Scientist: The target is a DUF695 domain-containing protein from Paenibacillaceae: MSDQWKVYLSKSKTLIRVDVGIIEDVPINDAVTLLEVNIKSRSFFSKKLDNELVGKVEDEIDSHLTDLDFVVGAITYADSKSFYYYTKQKDLLFNMLNKVLSKYKKLKCVISIGDDPNWQFYLENLYPDDLKSN
The starting nanobody, numbered sequentially, is: QVQLVESGGGLVQAGGSLRLSCTASGYTSAITTMAWYRQAPGKERELVAAISKGGSIKYADSVKGRFTISRDNTKNTVSLQMDSLKPEDTAVYYCNAIIETEDGPLLYYFWGQGTQVTVSS

Computed backbone of the complex, before any changes:
């Protein structure tokens, strides 16, 4: 994780938090698996997401990450929040996420996993367009 | 886990056709839904079509009548027939498989690496 983070609104008005310096620290084709954790409320009566609870989830995930796992950003939607990771150890990270997230019964979580060796998702969906250039 | 392999992308002229295919391997018996998503540069990833194990189908409005999704459960394959292609259909197309747990708070989405579809005028 680098010291260069940006927070901005996307064109679709979602709030994006992204490590813009991480690409300098991790070569393309090195951490090839992208994982997303999308978190929403499971409450029947309210869709409003409990930000303090989501913060606890984020902190617990971060406490288990190793130097083979890379936190690259987050997107905040109206009723959910997504966290994004690239990893060199996809089976270990997937299993850890499953164990952590299954404990939070008030949340509905989607774990997404797929290979992205060129970091195309990060570059096209997280990295600010006005910093891509030239 | 589940691994997805897409094929069938390429370059085609407007008005033409392509057929995308995606085969799932691994823990495929638990897959409830298979889908195609697409993403053009500068745009968000969007659902194109989805098909459940039971045969329920959903299409994006922009592709209704032109695209047809089908699923072969014995081969764990989902296909997308794309007819009457337009330049605005140009995107990377991603195969997606979903596993829903009965008793847990978790859903699992598995993604392929994507296949490029380019429609020239």

Colleague: All structures and outcomes here are a model's predictions, plausible but untested by experiment.

Scientist: What does Y108K, in the binder's CDR3 loop, do?

Colleague: It is predicted to impair binding severely, so we keep the starting design. Tyr108 rests against the target's Phe94, Asn98 and Ile111 and hydrogen-bonds to Asn98. With lysine, no reliable pose emerges, probably because a flexible, charged chain replaces a ring on a largely nonpolar patch.

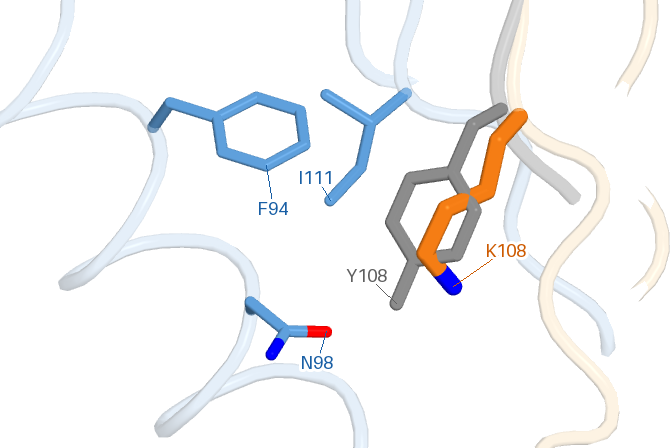
Y108K laid onto the earlier pose near target Phe94, Asn98 and Ile111, with the old side chain gray, the new orange and target residues blue. Each close-up shows one of several predicted models, with close polar atoms joined by dashes; only those that persist from model to model count as bonds in the text.

Scientist: And G104R, in the same loop?

Colleague: Binding is predicted to be impaired, and Gly104 stays. The glycine only grazes the target's Arg42 and Lys108, and the mutant has no dependable pose. Such faint contacts leave the cause unclear.

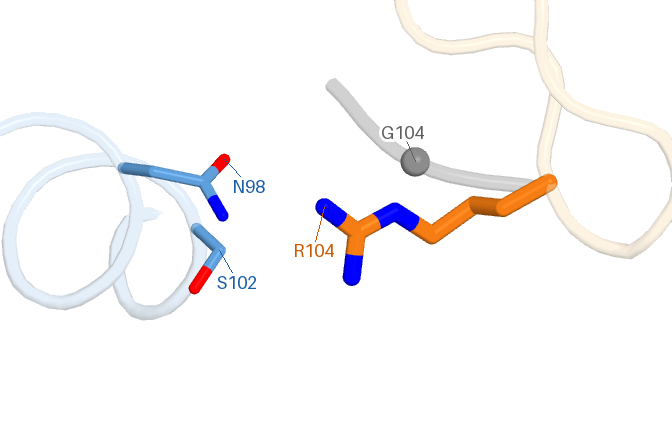
G104R laid onto the earlier pose near target Asn98 and Ser102.

Scientist: What about L107E?

Colleague: This is predicted to improve binding and becomes the working design. Leu107 pairs its backbone with the target's Cys109 and Ile111, on a strand, and leans on Val110. Glutamate retains all that and adds a salt bridge to the target's Lys108, a likely source of the gain. Our Gly104 also acquires a backbone hydrogen bond to that lysine.

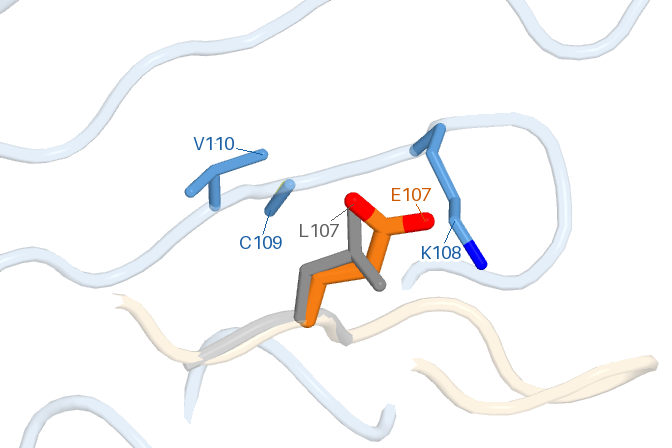
L107E with target Lys108, Cys109 and Val110.

Scientist: How does G104A+L106E fare?

Colleague: The pair is predicted to impair binding greatly and is dropped. Our Gly104 makes backbone hydrogen bonds to the target's Arg42 and Lys108, while our Leu106 nestles against its Asn98, Leu101, Ser102 and Cys109. The mutant finds no convincing pose. Burying a charge there could be costly, but so could restricting the loop at the glycine.

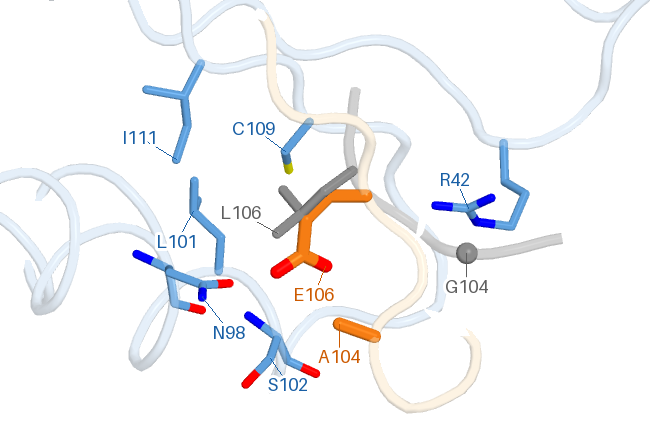
G104A+L106E with target Arg42, Asn98, Leu101, Ser102, Cys109 and Ile111.

Scientist: Suppose we make E107F.

Colleague: That is predicted to impair binding, so glutamate remains. Phenylalanine preserves the backbone pairing and still touches the target's Lys108 and Val110. However, the salt bridge disappears, as does our Gly104's bond to that lysine. Packing alone seems a poor substitute.

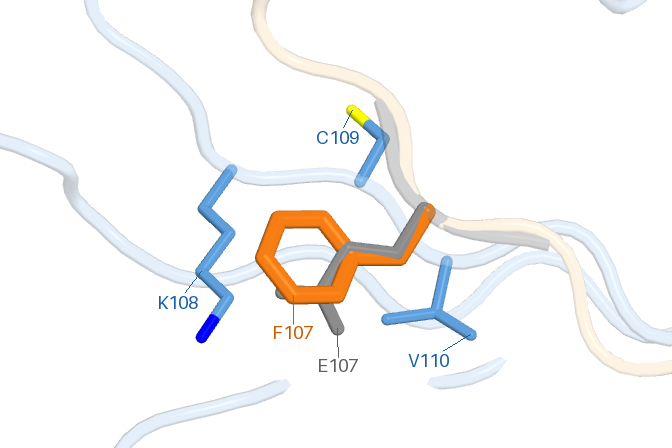
E107F with target Lys108, Cys109 and Val110.

Scientist: And E107Y?

Colleague: Tyrosine is also predicted to impair binding and is set aside. It keeps and loses the same contacts as phenylalanine. A neutral hydroxyl apparently cannot stand in for a negative charge beside the target's Lys108.

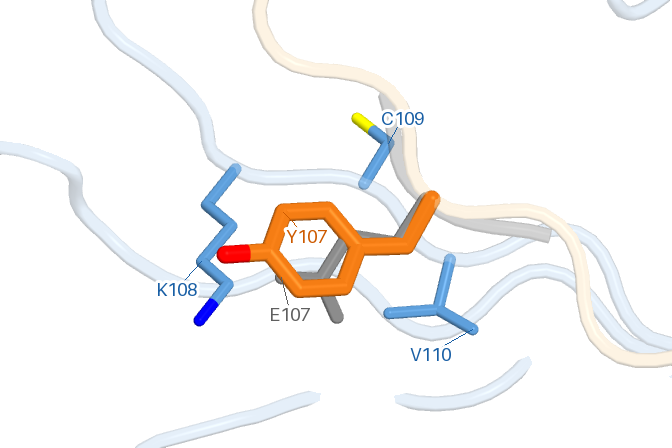
E107Y with target Lys108, Cys109 and Val110.

Scientist: What happens with L106M+Y109K?

Colleague: Together they are predicted to improve binding, and both enter the working design. Met106 keeps leucine's contacts with the target's Leu101, Ser102 and Cys109 but trades Asn98 for Ile111, perhaps a better nonpolar fit. Our Lys109, like the tyrosine, lies against the target's Val110 and Ser112 and pairs its backbone with Ile111 and Ile113. Neither substitution can be credited alone.

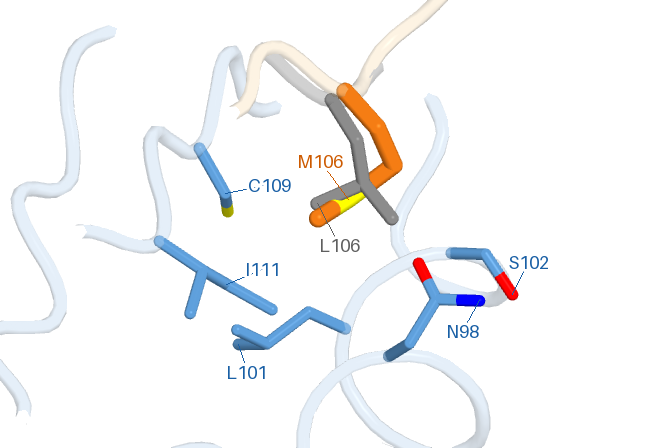
L106M with target Asn98, Leu101, Ser102, Cys109 and Ile111.

Scientist: How about Y108L+K109Y?

Colleague: A large impairment of binding is predicted, and neither is kept. With no trustworthy pose, neither position's contacts can be traced. Earlier designs accommodate Tyr109, so I suspect Leu108, which may cover the target's Phe94 and Ile111 less well than a ring. This pair cannot establish that, though.

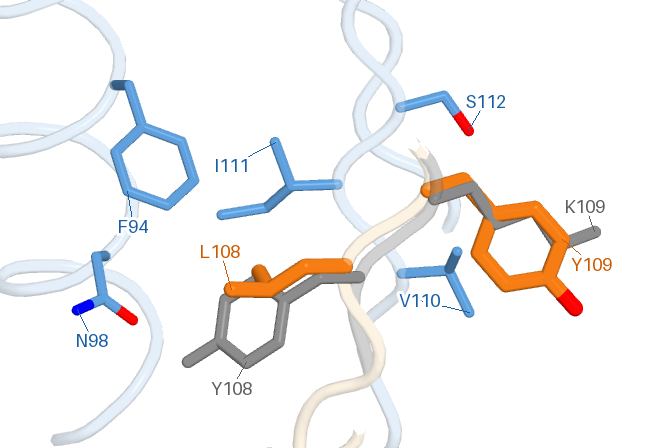
Y108L+K109Y with target Phe94, Asn98, Val110, Ile111 and Ser112.

Scientist: What does G104R do in the current working design?

Colleague: Here it is predicted to leave binding essentially unchanged, and we retain glycine. Arginine merely brushes the target's Arg42 and Lys108, without glycine's backbone bond to the lysine. Since the same substitution is unfavorable in the starting design, its effect seems to depend on the surrounding loop.

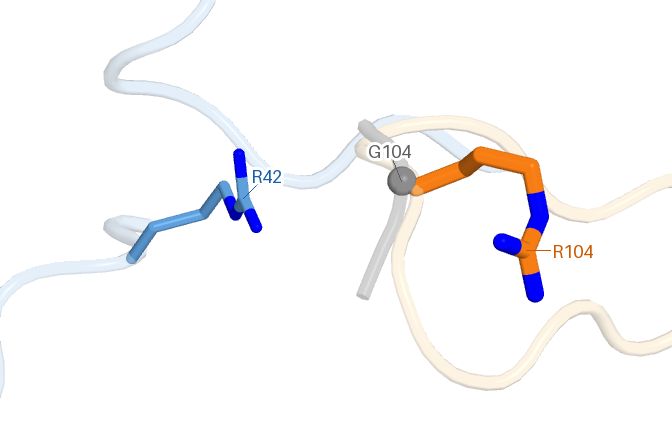
G104R with target Arg42.

Scientist: And Y108F?

Colleague: Predicted binding is about the same, so Tyr108 stays. Phenylalanine still sits against the target's Phe94, Asn98 and Ile111. The hydrogen bond to Asn98 goes, as does a backbone bond between our Thr101 and the target's Lys108. This suggests the ring matters more than its hydroxyl.

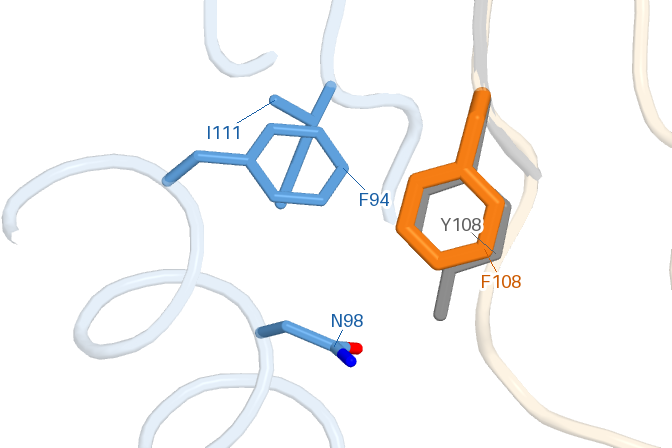
Y108F with target Phe94, Asn98 and Ile111.

Scientist: What comes of E107R?

Colleague: It is predicted to impair binding sharply and is discarded. Glutamate's salt bridge is no longer possible, and the mutant has no credible pose. Arginine would put a positive charge beside the target's Lys108, and repulsion may explain why it fares worse than the neutral rings.

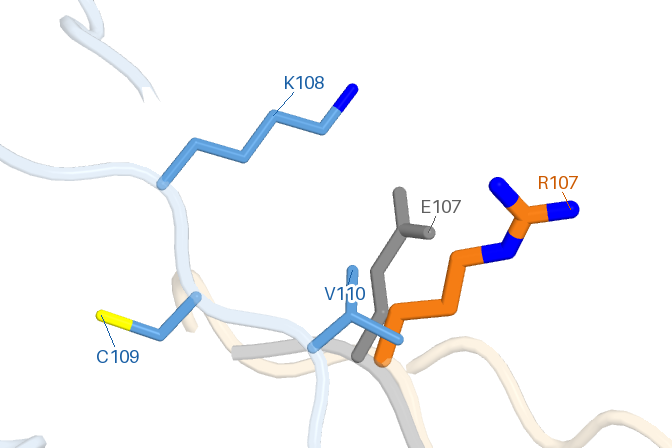
E107R with target Lys108, Cys109 and Val110.

Scientist: What about P105S, also in CDR3?

Colleague: Serine is predicted to improve binding and joins the working design. Like proline, it touches the target's Arg42 and pairs its backbone with Cys109. The differences lie nearby: our Asp103 gains a salt bridge to the target's Lys105, while our Thr101 and Gly104 lose their backbone bonds to its Lys108. Removing proline's constraint may let the loop settle differently.

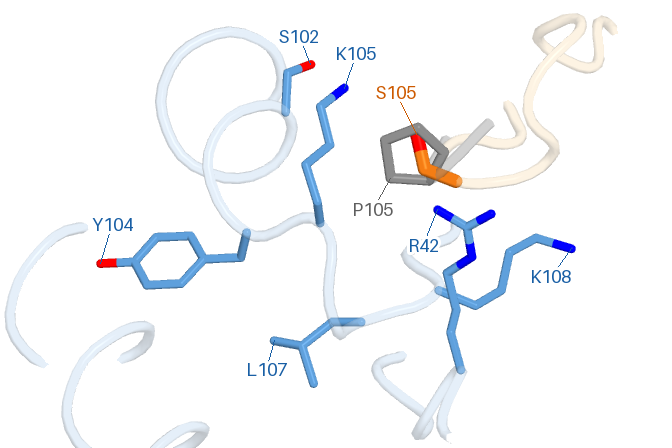
P105S with target Arg42, Ser102, Tyr104, Lys105, Leu107 and Lys108.

Scientist: Does K109R change anything?

Colleague: No appreciable change in binding is predicted, and lysine stays. Arginine makes the same contacts with the target's Val110 and Ser112 and the same backbone bonds to Ile111 and Ile113. Either long, positive side chain appears to serve.

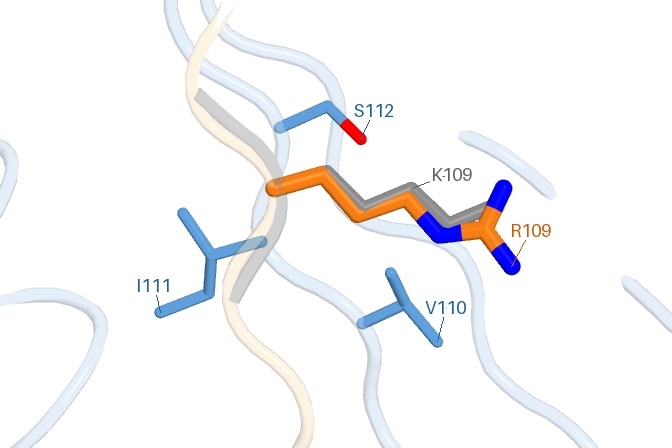
K109R with target Val110, Ile111 and Ser112.

Scientist: And F110L, at the end of CDR3?

Colleague: It is predicted to impair binding heavily, so we keep Phe110. That ring touches both Phe94 and Ile113 of the target, whereas leucine reaches only Ile113. Our framework Gln1 also loses its hydrogen bond to the target's Asp91. Being nonpolar seems insufficient here without the ring's reach to Phe94.

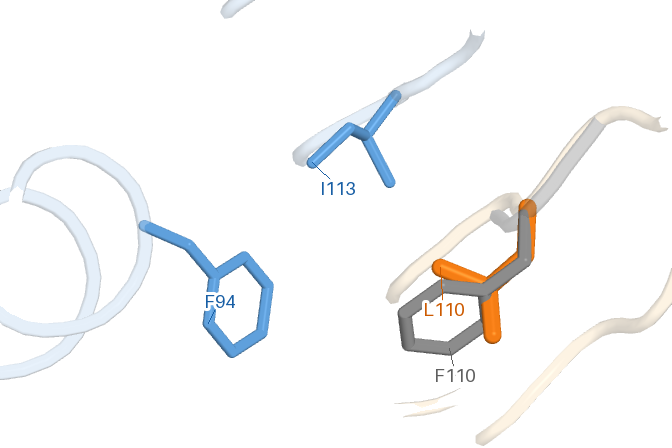
F110L with target Phe94 and Ile113.

Scientist: How does S105A+F110G turn out?

Colleague: Binding is predicted to be strongly impaired, and the working design stands. Our Ala105 holds the backbone bond to the target's Cys109 but lets go of Arg42, and our Gly110 makes no lasting contact. The pose shifts: our Gln1 leaves the target's Phe94, our Met106 leaves its Ser102, and our Trp111 meets its Ser112. Given F110L, the missing ring is a likely cause, though alanine may contribute.

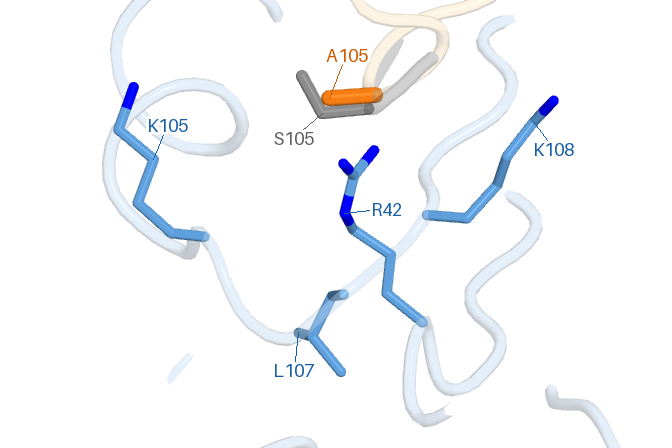
S105A with target Arg42, Lys105, Leu107 and Lys108.

Scientist: What about S105T?

Colleague: Threonine is predicted to make little difference to binding, so serine remains. It preserves the contact with the target's Arg42 and the backbone bond to Cys109, while our Gln1 switches its hydrogen bond from the target's Asp91 to Asn95. There seems to be room for the extra methyl group.

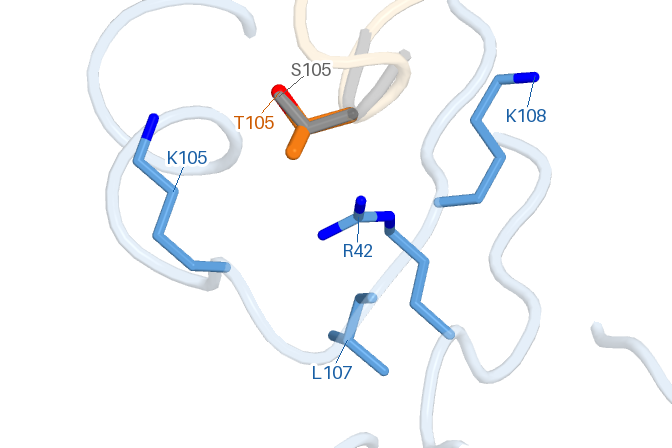
S105T with target Arg42, Lys105, Leu107 and Lys108.

Scientist: Which design is best overall?

Colleague: The one carrying P105S+L106M+L107E+Y109K. It is predicted to bind far better than the start, with a confidently modelled interface.

Its sequence is: QVQLVESGGGLVQAGGSLRLSCTASGYTSAITTMAWYRQAPGKERELVAAISKGGSIKYADSVKGRFTISRDNTKNTVSLQMDSLKPEDTAVYYCNAIIETEDGSMEYKFWGQGTQVTVSS

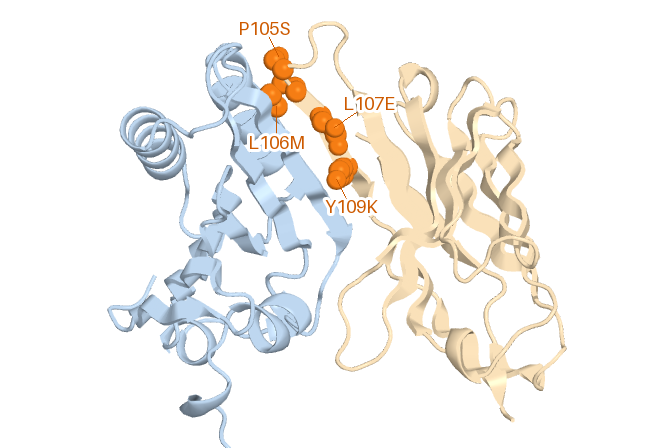
The final complex, with the target pale blue, the binder pale orange and side chains that differ from the start as orange spheres.

Scientist: So what does this target want from a binder?

Colleague: The predictions favor a CDR3 that lies along the target's strand, with binder residues 105, 107, 109 and 111 pairing their backbones with its Cys109, Ile111 and Ile113. Aromatic rings at binder positions 108 and 110 cover the target's Phe94 and the neighboring isoleucines. Tyrosine or phenylalanine serves at 108, and phenylalanine at 110.

They also favor complementing the target's lysines, with our Glu107 beside its Lys108 and our Asp103 beside its Lys105. Serine or threonine suits binder position 105, and a nonpolar chain such as methionine suits 106, facing the target's Leu101 and Ile111. Lysine and arginine do about equally well at our 109, and nothing tried at our 104 beats glycine.

On these predictions, avoid removing either ring or replacing the acid at binder position 107, especially with a positive charge. Be wary of a charge at 106 too, although that evidence comes only from a double mutant.